Scientist: The target is a DUF4352 domain-containing protein from Microbacteriaceae, possibly just one domain of it: MVEATWGQVADLGNGVQATIADSKRLEVKAETPGETSGPAVALTVELTNKSQGSIDVGSPIVTLTDQAGVLGQPTTSSPFKPFTGSVAPGKSAAAVLVFLVPRSDAGPFKLSVTYAAGQPTALFSGTI

The starting binder is a nanobody: EVQLVESGGGLVQAGGSLRLSCVASGITISSRVMAWYRQPPGNERDWVATIGYSSAYYADSVKGRFTVSRDNAKNTLYLQMNSLEPEDTATYYCWDLRDDIWGQGTLVTVSS

Here is the predicted structure of the unmutated complex.
């Protein structure tokens, strides 16, 4: 596990680097049945592949927790944008991860990102 | 070819201010994660600030004193440094995350 604050680079030791490229609070308007509208945070994660081989980023494991360890509820409502496919050597990919959290929840938050099963985890912390 | 060129460094008394510039060519900085790092004499390069797409982040040691910004029309990244301390003495570098490109650096010396 590699720890960093928002904006710092988490160097995973395998040639992959991760960082939080954006963070903001917003109101989610769910347009898909079964999804919930409400106050949320959006975090943009950028992965940069400085290794010699392509990496698969299509099935990441992500969680957001507040200071009390309470999980934010992930949503695929706008502006959610998943990582796509694979990242070639020397290239980057970004995802926008969206979590419903109460407006009163000031954080700080921790975002755990494992870009693929069996890979090192980046743990980011900060306020939004 | 991507190039980053820092300028604006110099000698300043403690409590003073400087604005560093990083002019980019070969990329458009408006959609990039870019950062400032500094290397104090005889030490490793330390993270100072990151400007993301719509957010900025700062090391605890510079929060409230330094501000990172960009001017998209001039394709230039800035670091406004206020309330400078002798511990801020370092060579300052700008950095582009996506292409892993560093500038040549600009020296800031803060005298007590």
């Amino acid at each position: 596990m590699v720890e960093a604050t928002w904006g710092q680079v988490a160097d995973l030791g395998n040639g992959v680097q991760a960082t939080i490229a954006d963070s903001k609070r917003l109101e989610v308007k769910a347009e898909t049945p079964g999804e919930t509208s409400g106050p949320a945070v959006a975090l943009t994660v950028e992965l940069t592949n400085k290794s010699q081989g392509s990496i698969d980023v299509g099935s990441p494991i992500v969680t957001l927790t507040d200071q009390a360890g309470v999980l934010g509820q992930p949503t695929t409502s706008s502006p959610f944008k998943p990582f796509t496919g694979s990242v070639a050597p020397g290239k980057s990919a970004a995802a926008v991860l969206v979590f419903l959290v109460p407006r009163s929840d000031a954080g700080p938050f921790k975002l755990s990102v494992t870009y693929a099963a069996g890979q090192p985890t980046a743990l980011f912390s900060g306020t939004i | 070819e991507v190039q980053l060129v820092e300028s604006g460094g110099g000698l300043v008394q403690a409590g003073g201010s400087l604005r560093l510039s990083c002019v980019a060519s070969g990329i458009t900085i408006s959609s990039r994660v870019m950062a400032w790092y500094r290397q104090p004499p005889g030490n490793e390069r330390d993270w100072v600030a990151t400007i993301g797409y719509s957010s900025a982040y700062y090391a605890d040691s510079v929060k409230g004193r330094f501000t990172v910004s960009r001017d998209n029309a001039k394709n230039t990244l800035y670091l406004q440094m206020n309330s400078l301390e002798p511990e801020d003495t370092a060579t300052y570098y700008c950095w582009d995350l996506r292409d892993d490109i560093w500038g040549q650096g600009t020296l800031v010396t803060v005298s007590s």

Where do they meet?

Colleague: On the target's strands around Trp6, Gln17 to Ser23 and Thr44 to Thr48, and its loop residues Gly7 to Val9 and Lys50, numbering each chain sequentially. The binder's CDR2 lies along target Ala21 to Ser23 and over Gly7, beside framework Trp47. Val33 in CDR1 rests on target Ala21, while CDR3 reaches Val9, Glu46 and Lys50. All structures and outcomes here are computed, with no measured affinity behind them. Each variant is compared with the template, the best design so far.

Scientist: What do the binder mutations Ser54Asn in CDR2 and Asp99Glu in CDR3 do together?

Colleague: The variant ranks better and becomes the template. Asn54 hydrogen-bonds to target Asp22, as the serine does, and neither acid at position 99 makes a steady contact. An amide is a reasonable donor for a carboxylate, but the contacts don't explain the gain, and neither mutation can be credited alone.

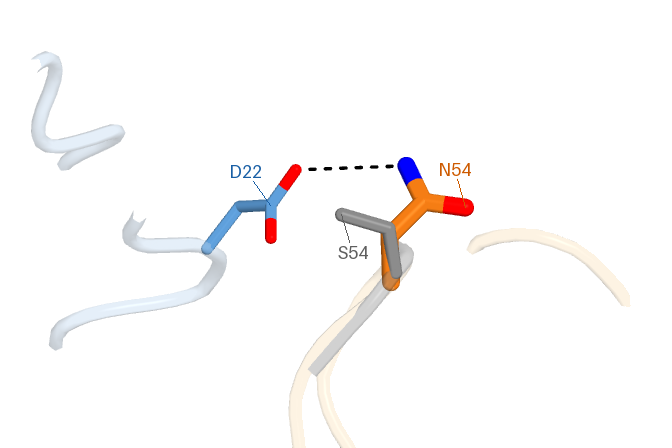
Ser54Asn beside target Asp22, with the old side chain gray, the new one orange and target residues blue. Each close-up shows one of several predicted models, with close polar atoms joined by dashes; the text goes by what most predictions agree on, which may be fewer bonds.

Scientist: How about Tyr53Phe, in CDR2?

Colleague: It scores below the template. Phenylalanine keeps the backbone-to-backbone hydrogen bond with target Ala21 and still lies against Ala21 and Thr44. Without the hydroxyl, though, the hydrogen bond to target Glu46 goes, as does contact with Asp22. That suggests the tyrosine's polar tip contributes along with its ring.

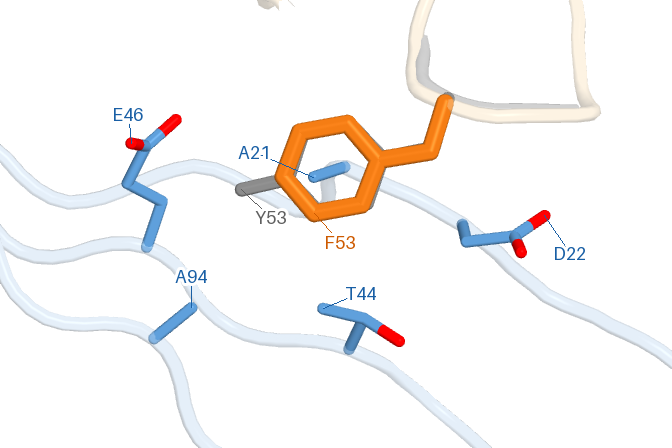
Tyr53Phe with target Ala21, Asp22, Thr44, Glu46 and Ala94.

Scientist: And Tyr53Lys?

Colleague: That is predicted to bind far worse, and the model cannot place the binder reliably. A positive charge might seem suited to target Asp22 and Glu46, but lysine has no flat ring to lay over Ala21 and Thr44. Both ring and hydroxyl appear to matter, so Tyr53 stays.

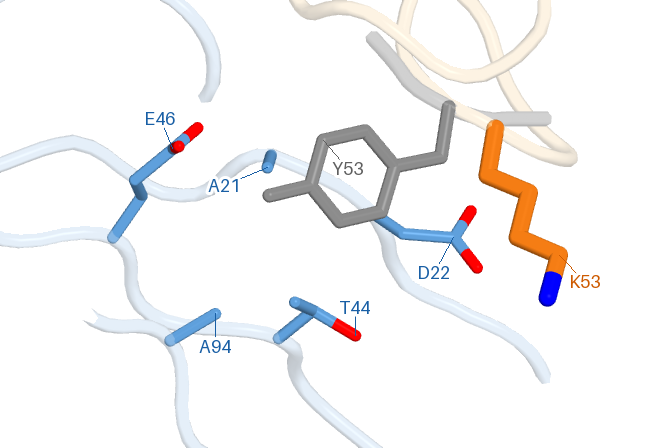
Tyr53Lys with target Ala21, Asp22, Thr44, Glu46 and Ala94.

Scientist: What happens in CDR3 with Leu97His?

Colleague: It ranks far worse. Leucine touches target Thr19, while histidine touches Thr19, Glu46 and Thr48 and hydrogen-bonds to Glu46. Elsewhere, binder Ser55 loses its hydrogen bond to the backbone of target Ser23. Partly burying a polar ring may cost more than the new bond repays, although the contacts alone don't account for so large a drop.

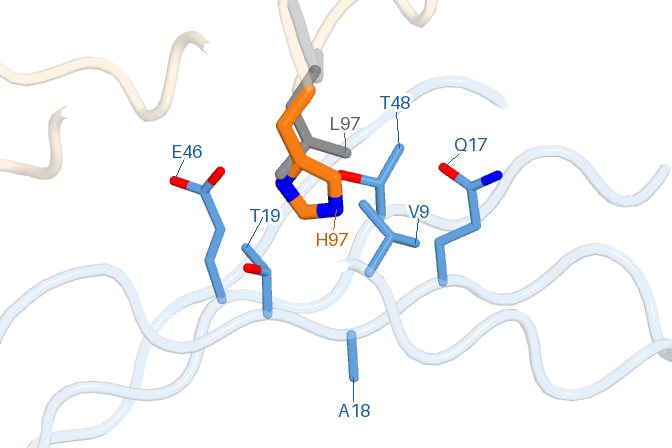
Leu97His with target Val9, Gln17, Ala18, Thr19, Glu46 and Thr48.

Scientist: Suppose Leu97His comes with Val33Ser, in CDR1.

Colleague: The pair also scores far below the template, with no dependable docked arrangement. In the template, Val33 sits against target Thr19 and Ala21, and serine would shrink that nonpolar contact. Since the histidine does badly by itself, we can't tell what the serine adds. Neither is kept.

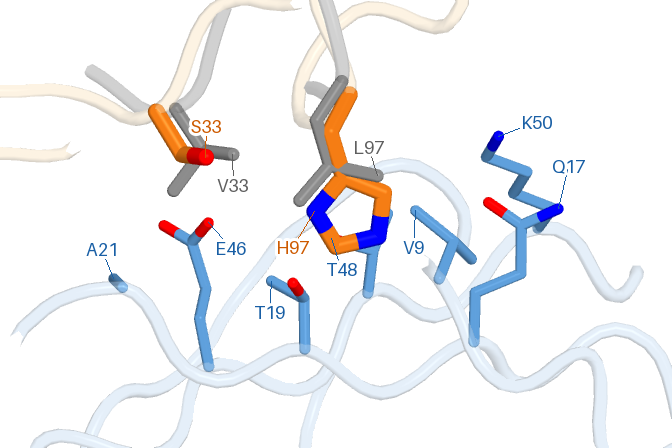
Leu97His and Val33Ser with target Val9, Gln17, Thr19, Ala21, Glu46, Thr48 and Lys50.

Scientist: What about Thr50Ser, in CDR2?

Colleague: This variant is expected to be a weaker binder. Both residues touch target Gly7 and hydrogen-bond to its backbone, so the contacts show no obvious cause. Threonine's extra methyl may fill space near the glycine or help hold the hydroxyl in position.

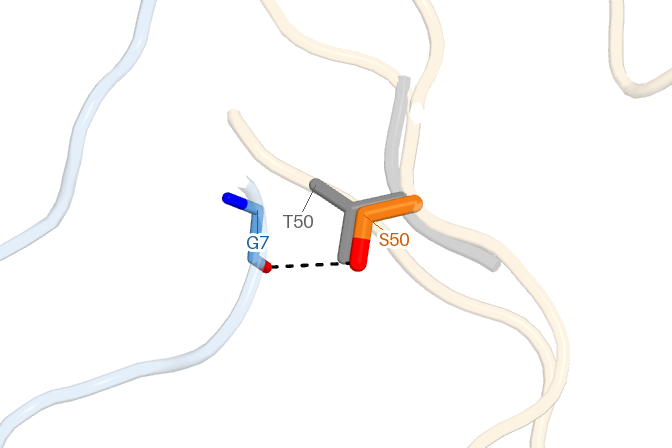
Thr50Ser beside target Gly7.

Scientist: Further along CDR2, how does Tyr57Pro fare?

Colleague: Far worse in the ranking, and its position on the target is uncertain. Tyr57 lies against target Trp6 and Gly7 and hydrogen-bonds to both the backbone and side chain of Ser23. Proline offers neither the aromatic surface nor the hydroxyl, and it may also distort the binder's backbone.

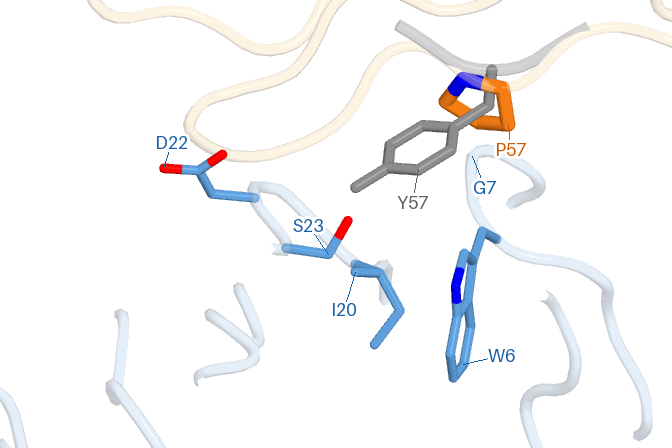
Tyr57Pro, laid onto the template's pose, with target Trp6, Gly7, Ile20, Asp22 and Ser23.

Scientist: And Asp100Thr, in CDR3?

Colleague: It is predicted to bind better, so it joins Asn54 and Glu99 in the template. Aspartate forms a salt bridge with target Lys50, whereas threonine simply rests against that lysine. Binder Val33 also loses contact with target Thr19. Those losses don't explain an improvement. An exposed salt bridge can be worth little because water competes for both charges, and the loop may settle differently: in the new template, binder residues 97 and 99 both make backbone hydrogen bonds with Lys50.

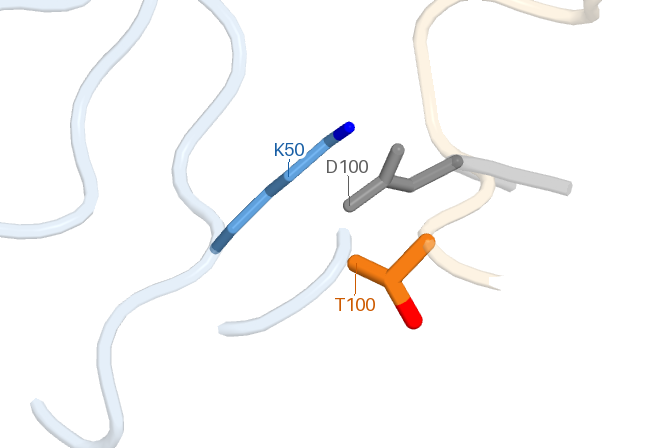
Asp100Thr beside target Lys50, with the old binder laid onto the new pose.

Scientist: What comes of Thr50Pro in CDR2 combined with Glu99Leu in CDR3?

Colleague: They rank far worse, and no trustworthy complex emerges. Proline removes the hydroxyl that suits the backbone of target Gly7. Glu99 bonds to target Lys50 through backbone, which leucine could in principle preserve. That makes proline the likelier cause, but this variant doesn't separate the two.

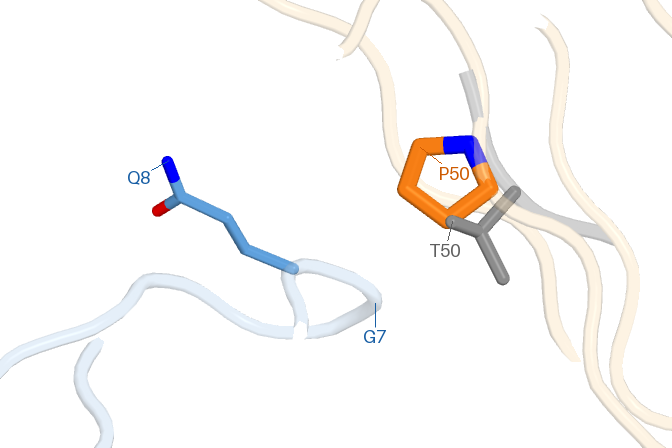
Thr50Pro, laid onto the template's pose, with target Gly7 and Gln8.

Scientist: What does Arg98Ser do in CDR3?

Colleague: It scores below the template. Arginine lies against target Thr48 here, and in the starting design it forms a salt bridge with Glu46. Serine only grazes target Thr48, Lys50 and Ser92. The longer side chain probably helps through its reach, and perhaps its charge.

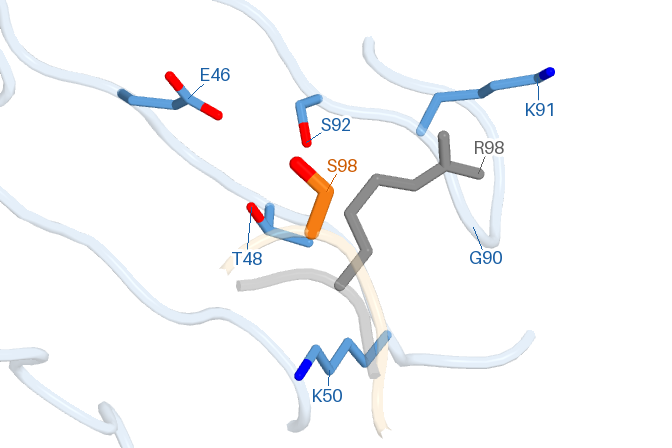
Arg98Ser with target Glu46, Thr48, Lys50, Gly90, Lys91 and Ser92.

Scientist: Back in CDR1, what about Val33Asn?

Colleague: The prediction is a much weaker binder, with no clear placement on the target. Valine only brushes target Thr19, Ala21 and Glu46 in this template, so lost contact hardly explains it. An amide may be poorly satisfied beside the alanine's methyl, or valine may support the shape of the nearby binder loops.

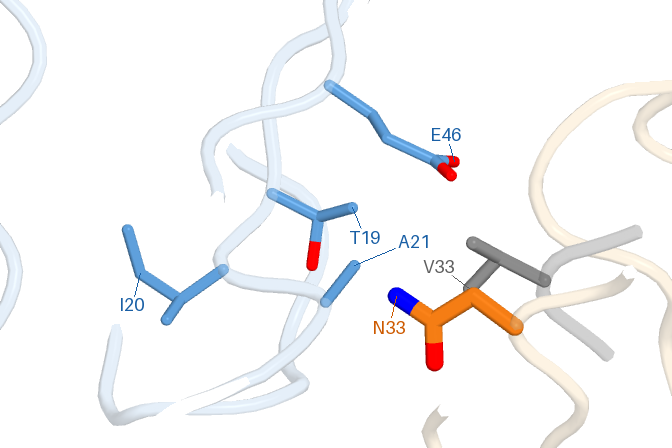
Val33Asn with target Thr19, Ile20, Ala21 and Glu46.

Scientist: How does Tyr57Arg compare?

Colleague: It ranks far below the template, and the docking is unresolved. Arginine is large and can donate hydrogen bonds, but its flexible, charged side chain seems unable to replace a ring that covers target Trp6 and Gly7 while holding a hydroxyl toward Ser23. With the proline result, that points to a need for tyrosine's particular shape.

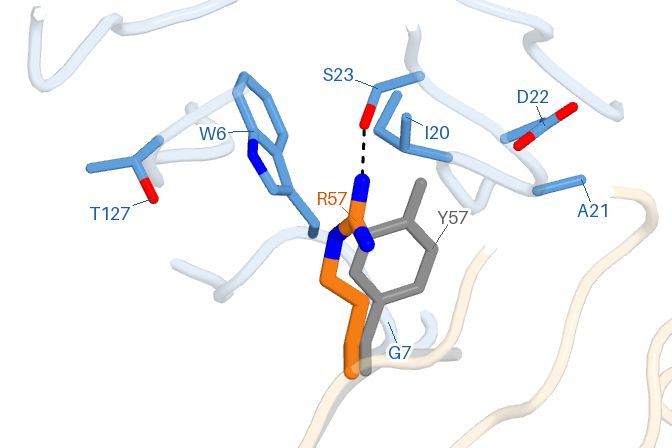
Tyr57Arg with target Trp6, Gly7, Ile20, Ala21, Asp22, Ser23 and Thr127.

Scientist: And Leu97Phe, in CDR3?

Colleague: That scores above the template and is carried forward. In the outgoing template, leucine touches target Val9 and makes a backbone hydrogen bond with Lys50. Phenylalanine keeps both and spreads across Gln17, Ala18, Thr19, Glu46 and Thr48. These residues have polar groups, but their carbon atoms offer a surface for a flat ring. Phenylalanine probably covers it without burying polar atoms of its own, as histidine would.

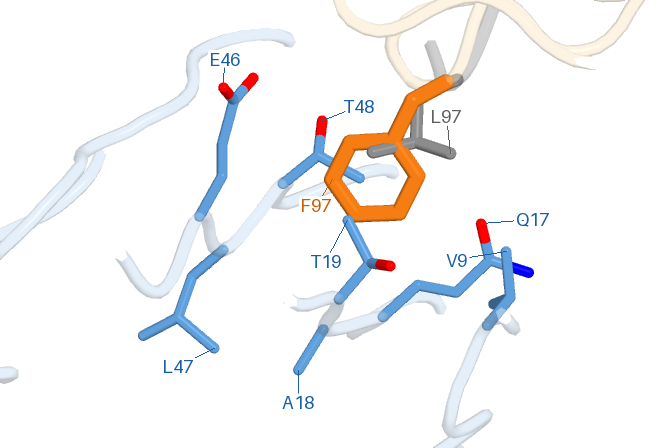
Leu97Phe with target Val9, Gln17, Ala18, Thr19, Glu46, Leu47 and Thr48.

Scientist: From there, what about Phe97Gln with Glu99Tyr?

Colleague: The combination is predicted to bind far worse, and the model finds no convincing arrangement. Glutamine replaces the ring spanning target Val9, Thr19 and Thr48 with a flexible polar chain. Tyrosine adds bulk where Glu99 makes a backbone hydrogen bond with Lys50. Losing the phenylalanine is a plausible cause, but either mutation could contribute.

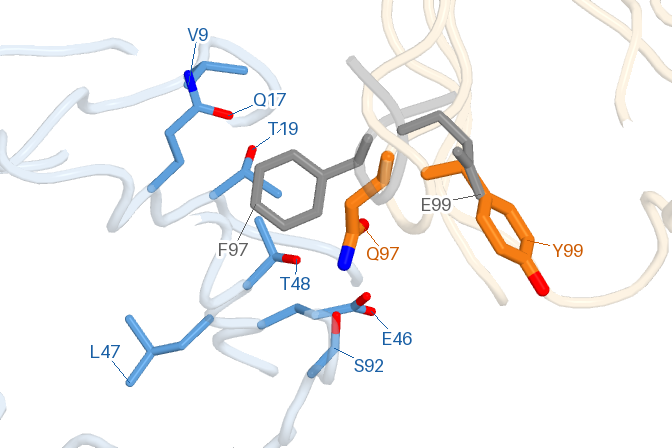
Phe97Gln and Glu99Tyr, laid onto the template's pose, with target Val9, Gln17, Thr19, Glu46, Leu47, Thr48 and Ser92.

Scientist: What does Phe97Tyr give?

Colleague: A variant that ranks far worse. Tyrosine keeps contact with target Val9 and Thr19 and the backbone bond with Lys50. It gains contact with Gly7 and Gln8, a hydrogen bond to Gly7's backbone and a backbone bond with Gln17, but leaves Ala18, Glu46 and Thr48. The hydroxyl seems to redirect the ring away from the surface phenylalanine covers. As with histidine, extra hydrogen bonding doesn't bring a better prediction.

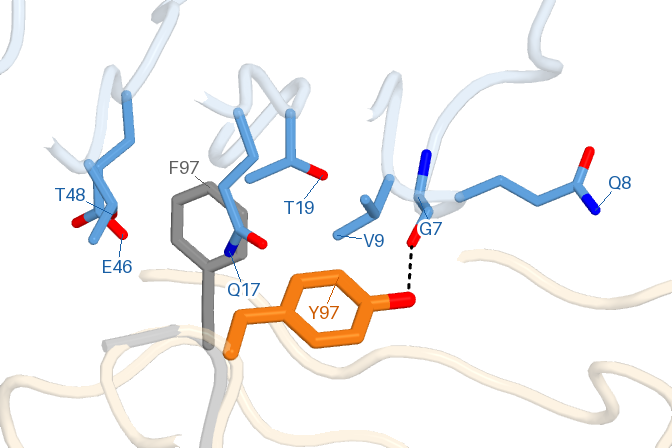
Phe97Tyr with target Gly7, Gln8, Val9, Gln17, Thr19, Glu46 and Thr48.

Scientist: And Thr50Asn, in CDR2?

Colleague: It is expected to be a far weaker binder, and its binding mode is left uncertain. Threonine fits against target Gly7 and hydrogen-bonds to its backbone. Asparagine can donate a hydrogen bond too, but its longer, differently shaped side chain may not fit so close an approach. Alongside serine, that suggests both the hydroxyl's position and the methyl matter.

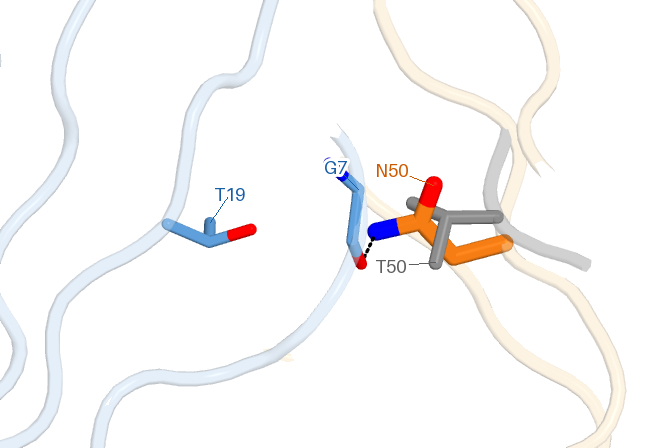
Thr50Asn with target Gly7 and Thr19.

Scientist: Which design is best overall?

Colleague: The one carrying Ser54Asn, Leu97Phe, Asp99Glu and Asp100Thr. It ranks far better than the start, and its interface is predicted with confidence. Its sequence is: EVQLVESGGGLVQAGGSLRLSCVASGITISSRVMAWYRQPPGNERDWVATIGYNSAYYADSVKGRFTVSRDNAKNTLYLQMNSLEPEDTATYYCWDFRETIWGQGTLVTVSS

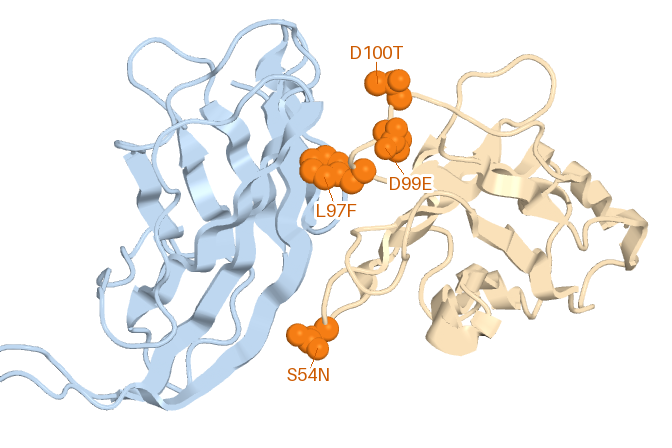
The whole final complex, with the target pale blue, the binder pale orange and side chains that differ from the start as orange spheres.

Scientist: So what does this target want from a binder?

Colleague: In CDR2, the predictions favor ring and hydroxyl together at Tyr53, which spans target Ala21, Thr44 and Glu46, and at Tyr57, which spans Trp6, Gly7, Ile20 and Ser23. They favor compact, branched side chains at Thr50, against target Gly7, and Val33, against Ala21. The binder's Asn54 and Ser55 supply small polar partners for target Asp22, while its Trp47 and Trp95 cover Gly7 to Val9, though the last three are never varied.

In CDR3, they favor a nonpolar ring at 97, across target Val9, Gln17 to Thr19, Glu46 and Thr48. Arginine is preferred to serine at 98, where it pairs with target Glu46 in the final design. Target Lys50 is met by backbone hydrogen bonds from binder residues 97 and 99, and by threonine in preference to aspartate at 100.

The things to avoid are polar side chains at 97 or 33, long charged replacements for the tyrosines, proline in the CDR2 contact positions, and resizing Thr50. In these predictions, an added hydrogen bond or salt bridge is a poorer guide than how well a side chain fits the surface.